Researcher: The target is a DUF1292 domain-containing protein from Bacillaceae, and the binder is an antibody Fv, made of a heavy (H:) and a light (L:) variable domain.
Target sequence: MSKPLELDGAKVLVFTKNDTTKLLMVFEEEEGSPREVPITALAIAEYDNDDRFYLFLCDKDWEVQADYLFDSVEESMHFAAKEFGIFEKEWSV
Starting binder, the first running best: VH: EVQLVQSGGGLVKPGGSLRLSCAASGIDLGLFLMSWVRQAPGKGLEWVSVIYTSGSTDYADSVKGRFTISRDNSKNTLYLQMNSLRAEDTAVYYCARTTLRRGGFLSLDYWGQGTLVTVSS VL: DIQMTQSPSSLSASVGDRVTITCRASQSIRSALNWYQQKPGKAPKLLIYAASNLKSGVPSRFSGSGSETEFTLTISSLHPDDFATYYCQQDNRFSHITFGQGTKVEIK

Predicted complex (target, then binder):
Amino acid sequence: MSKPLELDGAKVLVFTKNDTTKLLMVFEEEEGSPREVPITALAIAEYDNDDRFYLFLCDKDWEVQADYLFDSVEESMHFAAKEFGIFEKEWSV
Amino acid sequence: EVQLVQSGGGLVKPGGSLRLSCAASGIDLGLFLMSWVRQAPGKGLEWVSVIYTSGSTDYADSVKGRFTISRDNSKNTLYLQMNSLRAEDTAVYYCARTTLRRGGFLSLDYWGQGTLVTVSS
Amino acid sequence: DIQMTQSPSSLSASVGDRVTITCRASQSIRSALNWYQQKPGKAPKLLIYAASNLKSGVPSRFSGSGSETEFTLTISSLHPDDFATYYCQQDNRFSHITFGQGTKVEIK
């Protein structure tokens, strides 16, 4: 609940607080009936035998709603700062 | 329902300034990327600017340094400040909501009604 | 910036015709390609996102295909309401948004 060890089968390297009072973005899903899903946390994760890194956009339950793929953790964090205002101090190991 | 209602257009002389407004209802504007897109008379669509949920901004090269996108979350309103206007800035200006979709793809799914800006001597 | 080239620039067609519009990107954009419809005096309307996904409420006669650099919008059987200008647009997240120049579909 408070610290995700694994998301969608990937090992979590760093993650943010999951704070339902501070929404980062709203993801809109068109599969079936359209719905809005608040994004409340981010995580950076990697799969076994993959040298790339996923930035996971997560809801209040740590369910992964969208992802972006980067060549490095640094690029992932730069994207998170630009898009969501999530800076280095907000990441936990 | 999502609505984007625009205002602030008009006629202005070259070198002048104008501020466009885009008032949102049915959404919290600060939770979406918001874009300005323009269309010169008889021409196609041209992206102008985006503001990210963080407040970071980006601009087309043709307007960089002259235009400023901003928002006021307390009024749920997006703005485009246009300075040093030129004849080639004449266009209908649209605000649009940029929505994140599954797979990380973005699309401009809701558009304002458009505001005409005419730059003429 | 990534250049988006549509063809044709215009076409004439009759109700019931199959219409195909193509869009080419100057470099790979994977599937980050949207299609819009615009009628005179109106704002654009999103039809298709991520190359092939129909926006909710868009008639099933519209379809999109392609990836990387070559994309197609197809109207399987043209309706009177479909006479409009169509735009492709890329958003690969790592370059500025760009639109194709548009394709005007006119009644024959």
């Amino acid at each position: 609940m408070s610290k995700p060890l694994e998301l969608d089968g990937a090992k979590v390297l760093v993650f943010t607080k999951n704070d339902t009072t501070k929404l980062l973005m709203v993801f809109e899903e068109e599969e079936g009936s359209p719905r809005e899903v608040p994004i409340t946390a981010l995580a950076i994760a990697e799969y076994d035998n993959d040298d790339r890194f996923y930035l996971f956009l997560c809801d209040k339950d740590w369910e992964v709603q969208a992802d972006y793929l980067f060549d490095s953790v640094e690029e992932s964090m730069h994207f998170a700062a630009k898009e969501f205002g999530i800076f280095e101090k907000e990441w936990s190991v | 329902e999502v609505q984007l209602v625009q205002s602030g257009g008009g006629l202005v002389k070259p070198g002048g300034s104008l501020r466009l407004s885009c008032a949102a209802s049915g959404i919290d504007l600060g939770l979406f990327l918001m874009s300005w897109v323009r269309q010169a008379p008889g021409k196609g669509l041209e992206w102008v600017s985006v503001i990210y949920t963080s407040g970071s901004t980006d601009y087309a090269d043709s307007v960089k340094g002259r235009f400023t996108i901003s928002r006021d979350n307390s009024k749920n309103t997006l703005y485009l400040q246009m300075n040093s206007l030129r004849a080639e800035d004449t266009a209908v200006y649209y605000c649009a909501r940029t929505t994140l979709r599954r797979g990380g793809f973005l699309s401009l799914d809701y558009w304002g009604q458009g505001t005409l800006v005419t730059v003429s001597s | 910036d990534i250049q988006m080239t549509q063809s044709p620039s215009s076409l004439s067609a009759s109700v019931g015709d199959r219409v195909t519009i193509t869009c080419r990107a100057s470099q790979s954009i994977r599937s980050a390609l949207n299609w819009y419809q615009q009628k005179p005096g109106k704002a654009p309307k999103l039809l298709i996102y991520a190359a092939s996904n129909l926006k909710s409420g868009v008639p099933s006669r519209f379809s999109g295909s392609g990836s990387e650099t070559e994309f197609t919008l197809t109207i399987s059987s043209l309706h009177p309401d479909d006479f409009a200008t169509y735009y492709c647009q890329q958003d690969n997240r790592f370059s500025h948004i760009t639109f194709g120049q548009g394709t005007k579909v006119e009644i024959k």
Which part of the target does the binder cover?

Modeller: Mostly a strand, L24 to E28, and the acidic loop after it, E29 and E30. Beside them lie a second strand with Y68 and F70, and a helix end with F79, K82, E83 and F84. So the site mixes greasy patches with a lot of negative charge. The heavy chain covers most of it; the light chain sits near Y68, F70 and E30. Structures and outcomes here are all computed, not measured in a lab. Residues are numbered sequentially along each chain.

Researcher: Start with L:F94→D, in CDR-L3. The phenylalanine packs against target F70. Would this variant be a stronger or a weaker candidate for binding the target?

Modeller: Neither; it is predicted to be about equivalent, so the running best stays. D94 has no steady target contact, and H:R101 loses its salt bridge with target E28. L:R93 shifts from Y68 onto F70, which may partly cover for the lost aromatic ring.

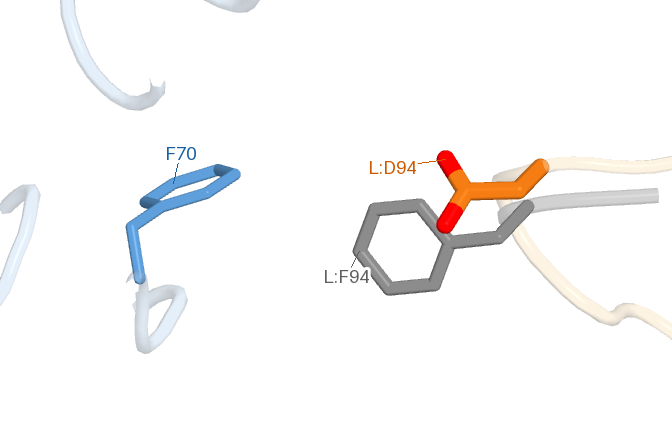
Close-up of L:F94→D near target F70, with the old side chain in gray, the new one in orange and the target in blue. Throughout, dashed lines are the polar contacts of just the one model drawn; the discussion ignores those that don't recur across predictions.

Researcher: Next is L:N53→S in CDR-L2, where the asparagine has no steady target contact. Does it strengthen the predicted binding?

Modeller: No, predicted binding stays about the same, and the mutation is not carried forward. S53 has no steady contact either. One small polar residue replaces another away from the interface, so little change is unsurprising.

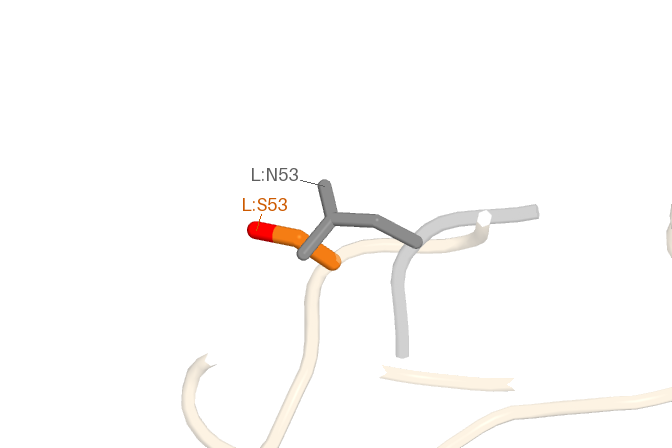
Close-up of L:N53→S, with no target residue close enough to be drawn.

Researcher: Now four together: H:S54→G in CDR-H2, H:R102→N in CDR-H3, L:Y49→D in the framework and L:R93→K in CDR-L3. S54 hydrogen-bonds with the backbone of target K82 and E83 and packs on F84. R102 pairs with E29 and lies on F27, Y49 touches E30, and R93 touches Y68 and F79. If the binder carried all four, would its predicted binding get stronger?

Modeller: No, it is predicted to weaken, and the running best stays. The model settles on no reliable placement, so the new contacts can't be read. Losing a positive charge at R102 and adding a negative one at Y49, both near acidic residues, plausibly hurts, but the four effects can't be separated.

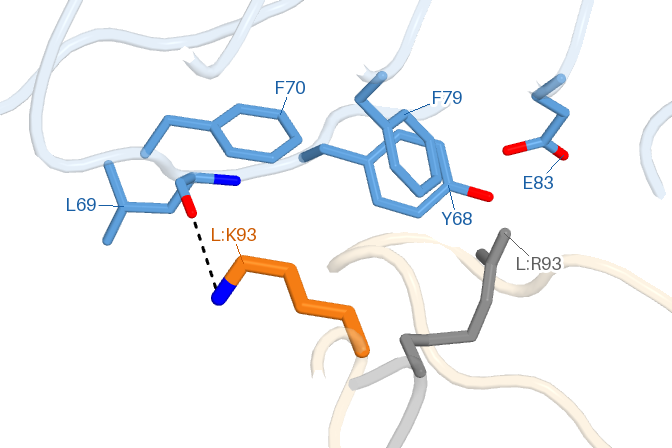
Close-up of L:R93→K, with target Y68, L69, F70, F79 and E83.

Researcher: Check H:F32→L in CDR-H1, H:T53→Y in CDR-H2 and L:Y49→H. F32 packs on target V26, T53 hydrogen-bonds to the backbone of L24 and E83 and packs on M25, and Y49 touches E30. Is this a stronger predicted partner than the running best?

Modeller: No, a much weaker one by prediction, so nothing carries over. The placement is again unreliable. Tyrosine is far bulkier than threonine, so crowding at position 53 is one possible cause, though the variant doesn't isolate it.

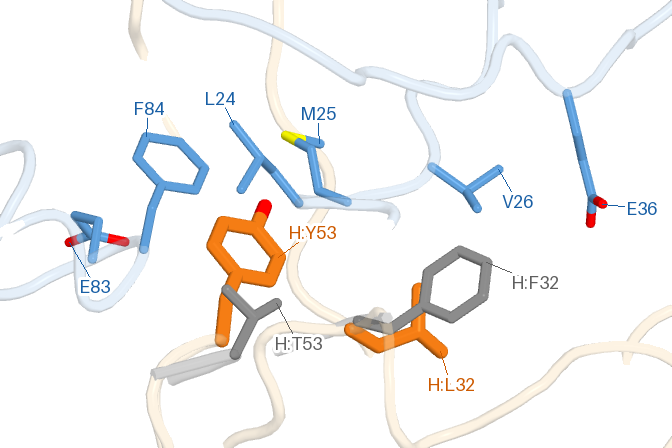
Close-up of H:T53→Y and H:F32→L, with target L24, M25, V26, E36, E83 and F84.

Researcher: Tell me whether H:G104→P in CDR-H3, L:K55→F in CDR-L2 and L:R93→F affect the predicted binding. G104 hydrogen-bonds to target Y68 through its own backbone, K55 only grazes E30, and R93 packs on Y68 and F79.

Modeller: They seem to: predicted binding weakens, and the running best is unchanged. No dependable pose emerges. Proline is bulkier and stiffer than glycine, which may upset the loop, but the light-chain changes could contribute too.

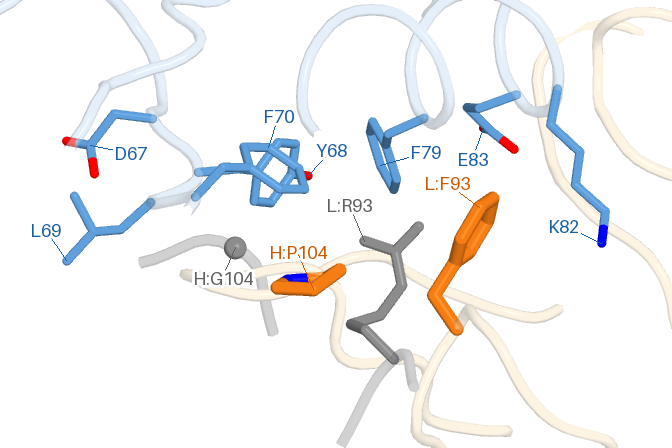
Close-up of L:R93→F and H:G104→P, with target D67, Y68, L69, F70, F79, K82 and E83.

Researcher: H:R102→Y comes alone, in CDR-H3. The arginine forms a salt bridge with target E29 and packs on F27. Is the variant a stronger or a weaker candidate?

Modeller: Much weaker, by prediction, so R102 stays. The tyrosine's contacts are too uncertain to describe. Here a single mutation carries the whole effect, and the likely reason is the lost positive charge opposite E29.

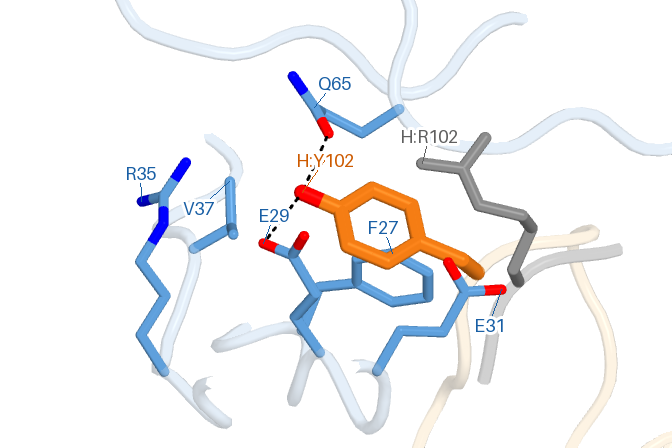
Close-up of H:R102→Y, with target F27, E29, E31, R35, V37 and Q65.

Researcher: Another single mutation, H:G104→K, at the glycine whose backbone hydrogen-bonds to target Y68. Does it strengthen predicted binding?

Modeller: No, binding is predicted to get weaker, and G104 stays. The new pose isn't trustworthy. A long side chain where there was none probably disturbs a close backbone contact, which would also fit the proline result.

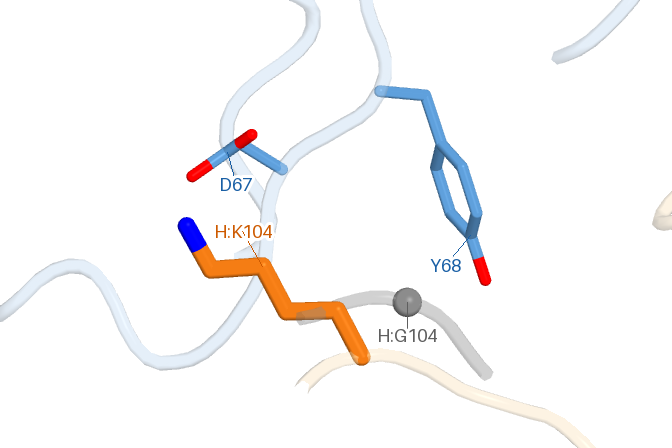
Close-up of H:G104→K laid onto the earlier design's pose, with target D67 and Y68.

Researcher: Take H:Y52→F in CDR-H2, H:D109→I in CDR-H3 and L:R93→Y. Y52 packs on target K82 and E83, D109 sits near E28 with the same charge, and R93 packs on Y68 and F79. Would predicted binding get stronger with these?

Modeller: No, it is expected to stay about the same, and the running best stands. F52 keeps both contacts, and I109 only grazes E28. Y93 packs on Y68 and F70 and hydrogen-bonds to the backbone of L69. Similar packing at 52 and 93 may explain the small change.

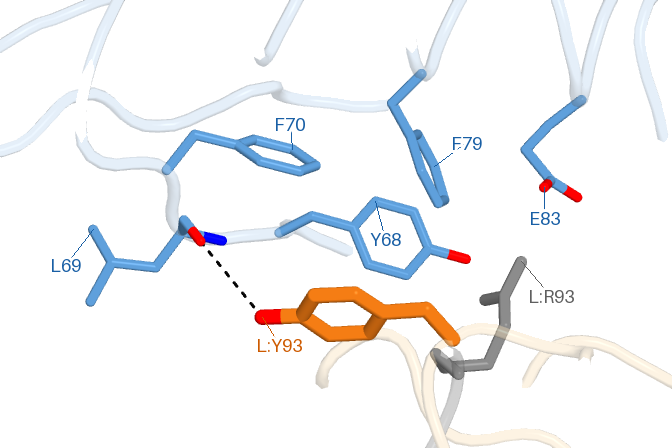
Close-up of L:R93→Y, with target Y68, L69, F70, F79 and E83.

Researcher: Check H:Y52→R, H:S54→D, H:R102→P and H:D109→Y. Y52 lies on target K82 and E83, S54 hydrogen-bonds with the backbone of both and packs on F84, R102 pairs with E29 and packs on F27, and D109 sits near E28. Is this a stronger predicted partner?

Modeller: No, a far weaker one by prediction, and none of the four is kept. There is no reliable pose to read. Proline at 102 again removes the charge facing E29, a likely part of the loss, though not separable from the rest.

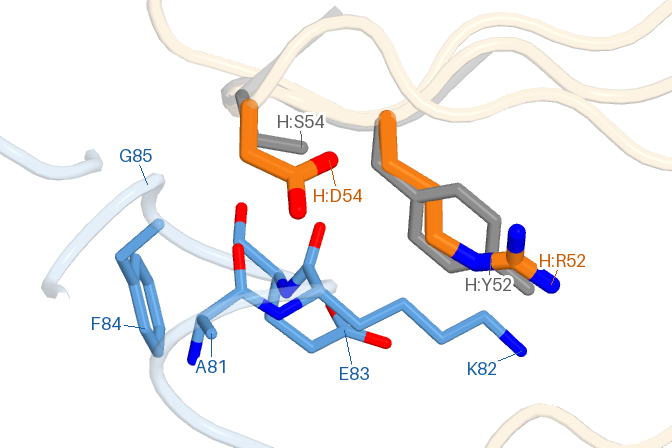
Close-up of H:S54→D and H:Y52→R laid onto the earlier design's pose, with target A81, K82, E83, F84 and G85.

Researcher: Does combining H:L33→V in CDR-H1, H:T99→K and H:R101→Y in CDR-H3, and L:N53→S affect predicted binding? L33 packs on target M25, T99 on E28, R101 forms salt bridges with E28 and E30, and N53 has no steady contact.

Modeller: It seems to: predicted binding improves, and this variant becomes the running best with all four mutations. K99 forms a salt bridge with E28 and hydrogen-bonds to its backbone, V33 grazes E83, and Y101 grazes F27 and A66. Lysine opposite a glutamate is a sensible gain, but the credit is shared; only L:N53→S has been seen alone, with little effect.

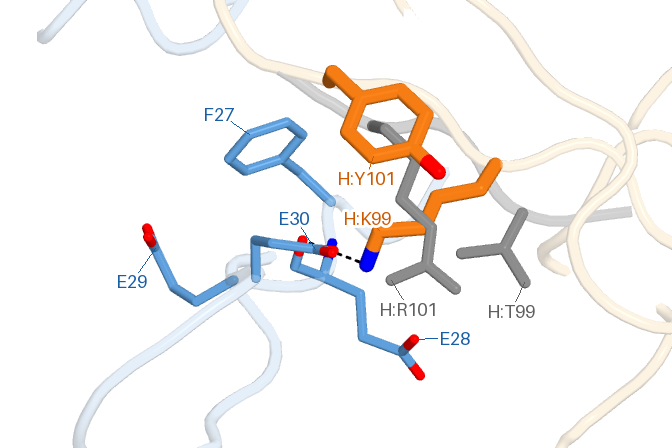
Close-up of H:R101→Y and H:T99→K, with target F27, E28, E29 and E30.

Researcher: On that new background, try H:S54→Q, H:K99→H, H:L100→I in CDR-H3 and L:Y49→R. S54 hydrogen-bonds with the backbone of target K82 and E83 and packs on F84. K99 pairs with E28, L100 packs on M25, F27 and A66, and Y49 now has no steady contact. Stronger or weaker?

Modeller: Much weaker, by prediction, so the running best stays. The new contacts can't be placed with confidence. Histidine is usually less positively charged than lysine, so a poorer match to E28 may contribute, among other causes.

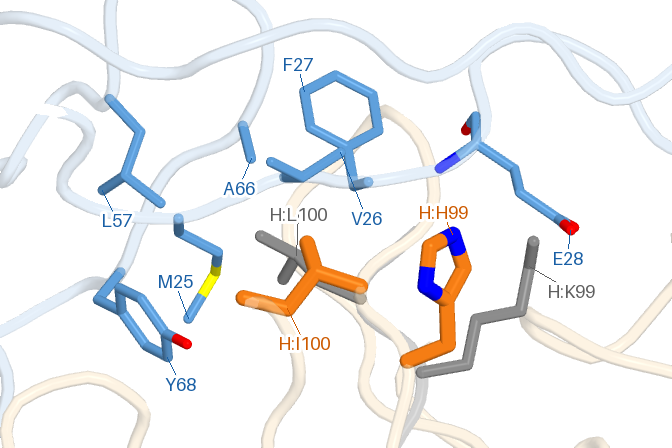
Close-up of H:L100→I and H:K99→H, with target M25, V26, F27, E28, L57, A66 and Y68.

Researcher: H:L106→R is a single mutation in CDR-H3, where the leucine only grazes target Y68. Does it strengthen predicted binding?

Modeller: Yes, binding is predicted to get stronger, and R106 is carried forward. It forms a salt bridge with E83, while H:F32 regains V26 and adds E28. H:S54 gives up a side-chain hydrogen bond to the E83 backbone. The new charge pair is the likeliest reason for the gain.

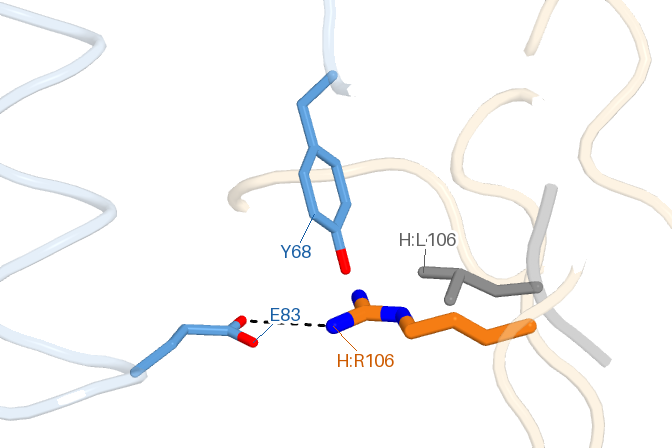
Close-up of H:L106→R, with target Y68 and E83.

Researcher: Now H:L31→Y in CDR-H1, H:T53→L and H:S56→T in CDR-H2, and H:Y101→M. L31 packs on target L23, M25 and V26 and shares a backbone-to-backbone hydrogen bond with V26. T53 hydrogen-bonds to the backbone of L24 and E83, S56 does so to K82, and Y101 grazes F27. Would predicted binding get stronger?

Modeller: No, it is predicted to weaken greatly, and the running best holds. Y31 still packs on L23 and V26 but loses the backbone hydrogen bond. L53 packs on M25 and F84, T56 only packs on K82, and M101 grazes F27 and E31. H:F32 loses V26 and E28, and H:D58 loses its salt bridge with K82. The lost polar contacts plausibly outweigh the added grease.

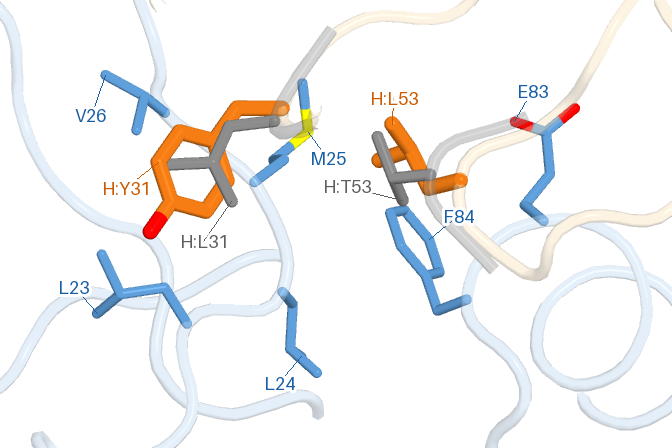
Close-up of H:T53→L and H:L31→Y, with target L23, L24, M25, V26, E83 and F84.

Researcher: Check H:L31→Y again, now with H:Y52→K and L:S56→R in CDR-L2. L31 has the same contacts as before, Y52 packs on target K82 and E83, and L:S56 packs on E31. Is this a stronger predicted partner than the running best?

Modeller: No, a weaker one by prediction, and the mutations are dropped. K52 does gain a salt bridge with E83, and R56 a hydrogen bond to the E31 backbone. But position 31 again loses its backbone hydrogen bond with V26, and H:S56 and H:D58 lose their polar contacts with K82. Those losses may cost more than the new charges bring.

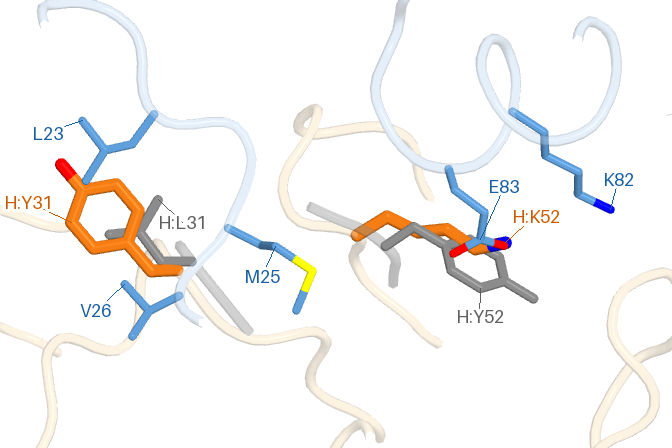
Close-up of H:L31→Y and H:Y52→K, with target L23, M25, V26, K82 and E83.

Researcher: Do L:R30→G in CDR-L1, L:N92→D and L:R93→I in CDR-L3 affect predicted binding? R30 and N92 have no steady contact. R93 now packs on target Y68 and F70 and hydrogen-bonds to the L69 backbone.

Modeller: They seem to: predicted binding improves greatly, and all three join the running best. I93 packs on Y68, F70 and F79, while G30 and D92 still touch nothing steadily. A greasy side chain suits that greasy patch, but the variant doesn't prove I93 is responsible.

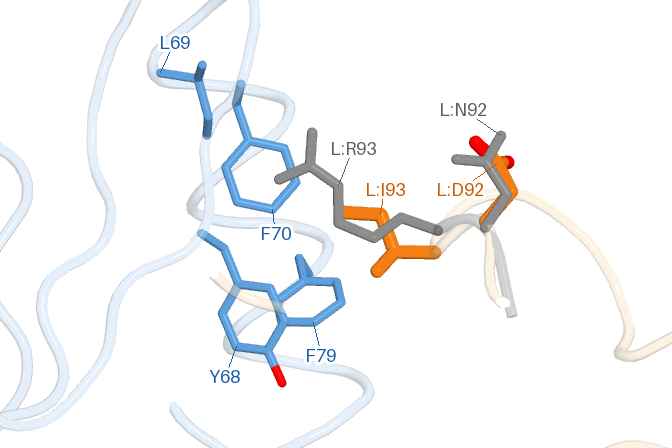
Close-up of L:R93→I and L:N92→D, with target Y68, L69, F70 and F79.

Researcher: Consider H:T53→L, H:S54→L, H:L100→R and H:G103→S. T53 hydrogen-bonds to the backbone of target L24 and E83. S54 does so with K82 and E83 and packs on F84, L100 packs on M25, F27, A66 and Y68, and G103 grazes D67. Stronger or weaker?

Modeller: Much weaker, by prediction, so the running best stays. No pose is dependable. Leucines can't replace the side-chain hydrogen bonds at 53 and 54, and a charged R100 suits a greasy pocket poorly; either could matter.

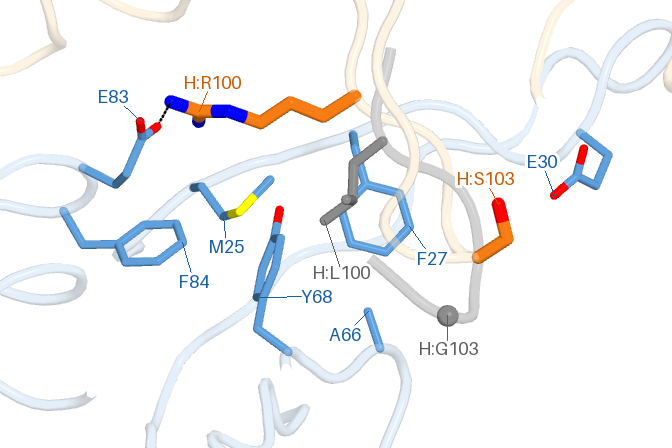
Close-up of H:L100→R and H:G103→S, with target M25, F27, E30, A66, Y68, E83 and F84.

Researcher: Then H:K99→T, H:Y101→R and H:R106→N, all in CDR-H3. K99 hydrogen-bonds to the backbone of target E28 and packs on E30, Y101 grazes F27, E30 and A66, and R106 pairs with E83. Does this strengthen predicted binding?

Modeller: No, binding is predicted to get much weaker, and the running best is unchanged. T99 packs on E28, R101 on E30, and N106 only grazes Y68. L:Y49 gains E30, but H:F32 loses E28. Losing the R106 charge pair probably hurts, and R101 doesn't make up for it.

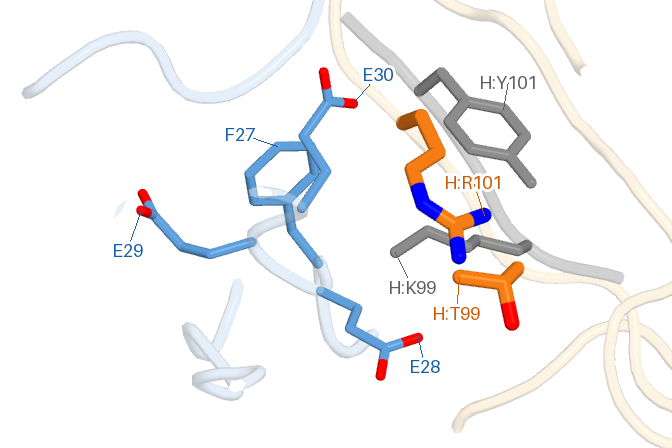
Close-up of H:Y101→R and H:K99→T, with target F27, E28, E29 and E30.

Researcher: Which design stands at the end?

Modeller: The one with H:L33→V, H:T99→K, H:R101→Y, H:L106→R, L:R30→G, L:N53→S, L:N92→D and L:R93→I. It is predicted to bind far more strongly than the start.
Final binder: VH: EVQLVQSGGGLVKPGGSLRLSCAASGIDLGLFVMSWVRQAPGKGLEWVSVIYTSGSTDYADSVKGRFTISRDNSKNTLYLQMNSLRAEDTAVYYCARTKLYRGGFRSLDYWGQGTLVTVSS VL: DIQMTQSPSSLSASVGDRVTITCRASQSIGSALNWYQQKPGKAPKLLIYAASSLKSGVPSRFSGSGSETEFTLTISSLHPDDFATYYCQQDDIFSHITFGQGTKVEIK

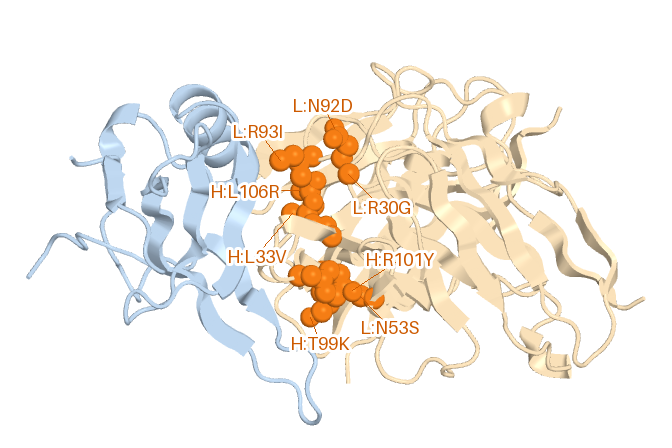
The whole final complex, with the target in pale blue, the binder in pale orange and the side chains that differ from the start as orange spheres.

Researcher: So what does this target want from a binder?

Modeller: The predictions favor positive charge placed precisely against its acids. The clearest cases are H:R102 facing E29 and H:R106 facing E83, each supported by a single mutation. H:K99 near E28 looks helpful, but only in combinations. Extra positive charge elsewhere is no guarantee, as H:Y52→K and H:Y101→R show in losing variants.

They also favor keeping H:G104 as glycine. In CDR-H2, small polar T53 and S54 look worth keeping for their hydrogen bonds with the target backbone, since every variant changing them does worse, though always alongside other mutations. The same doubt applies to greasy L31 and L100, which cover the L23 to F27 strand. At L:93, near Y68, F70 and F79, isoleucine appears in the best design and tyrosine is tolerated. L:F94 and L:N53 look forgiving.

What to avoid, then, is removing the charges at H:102 and H:106, putting bulk at H:104, and trading the polar CDR-H2 contacts for grease.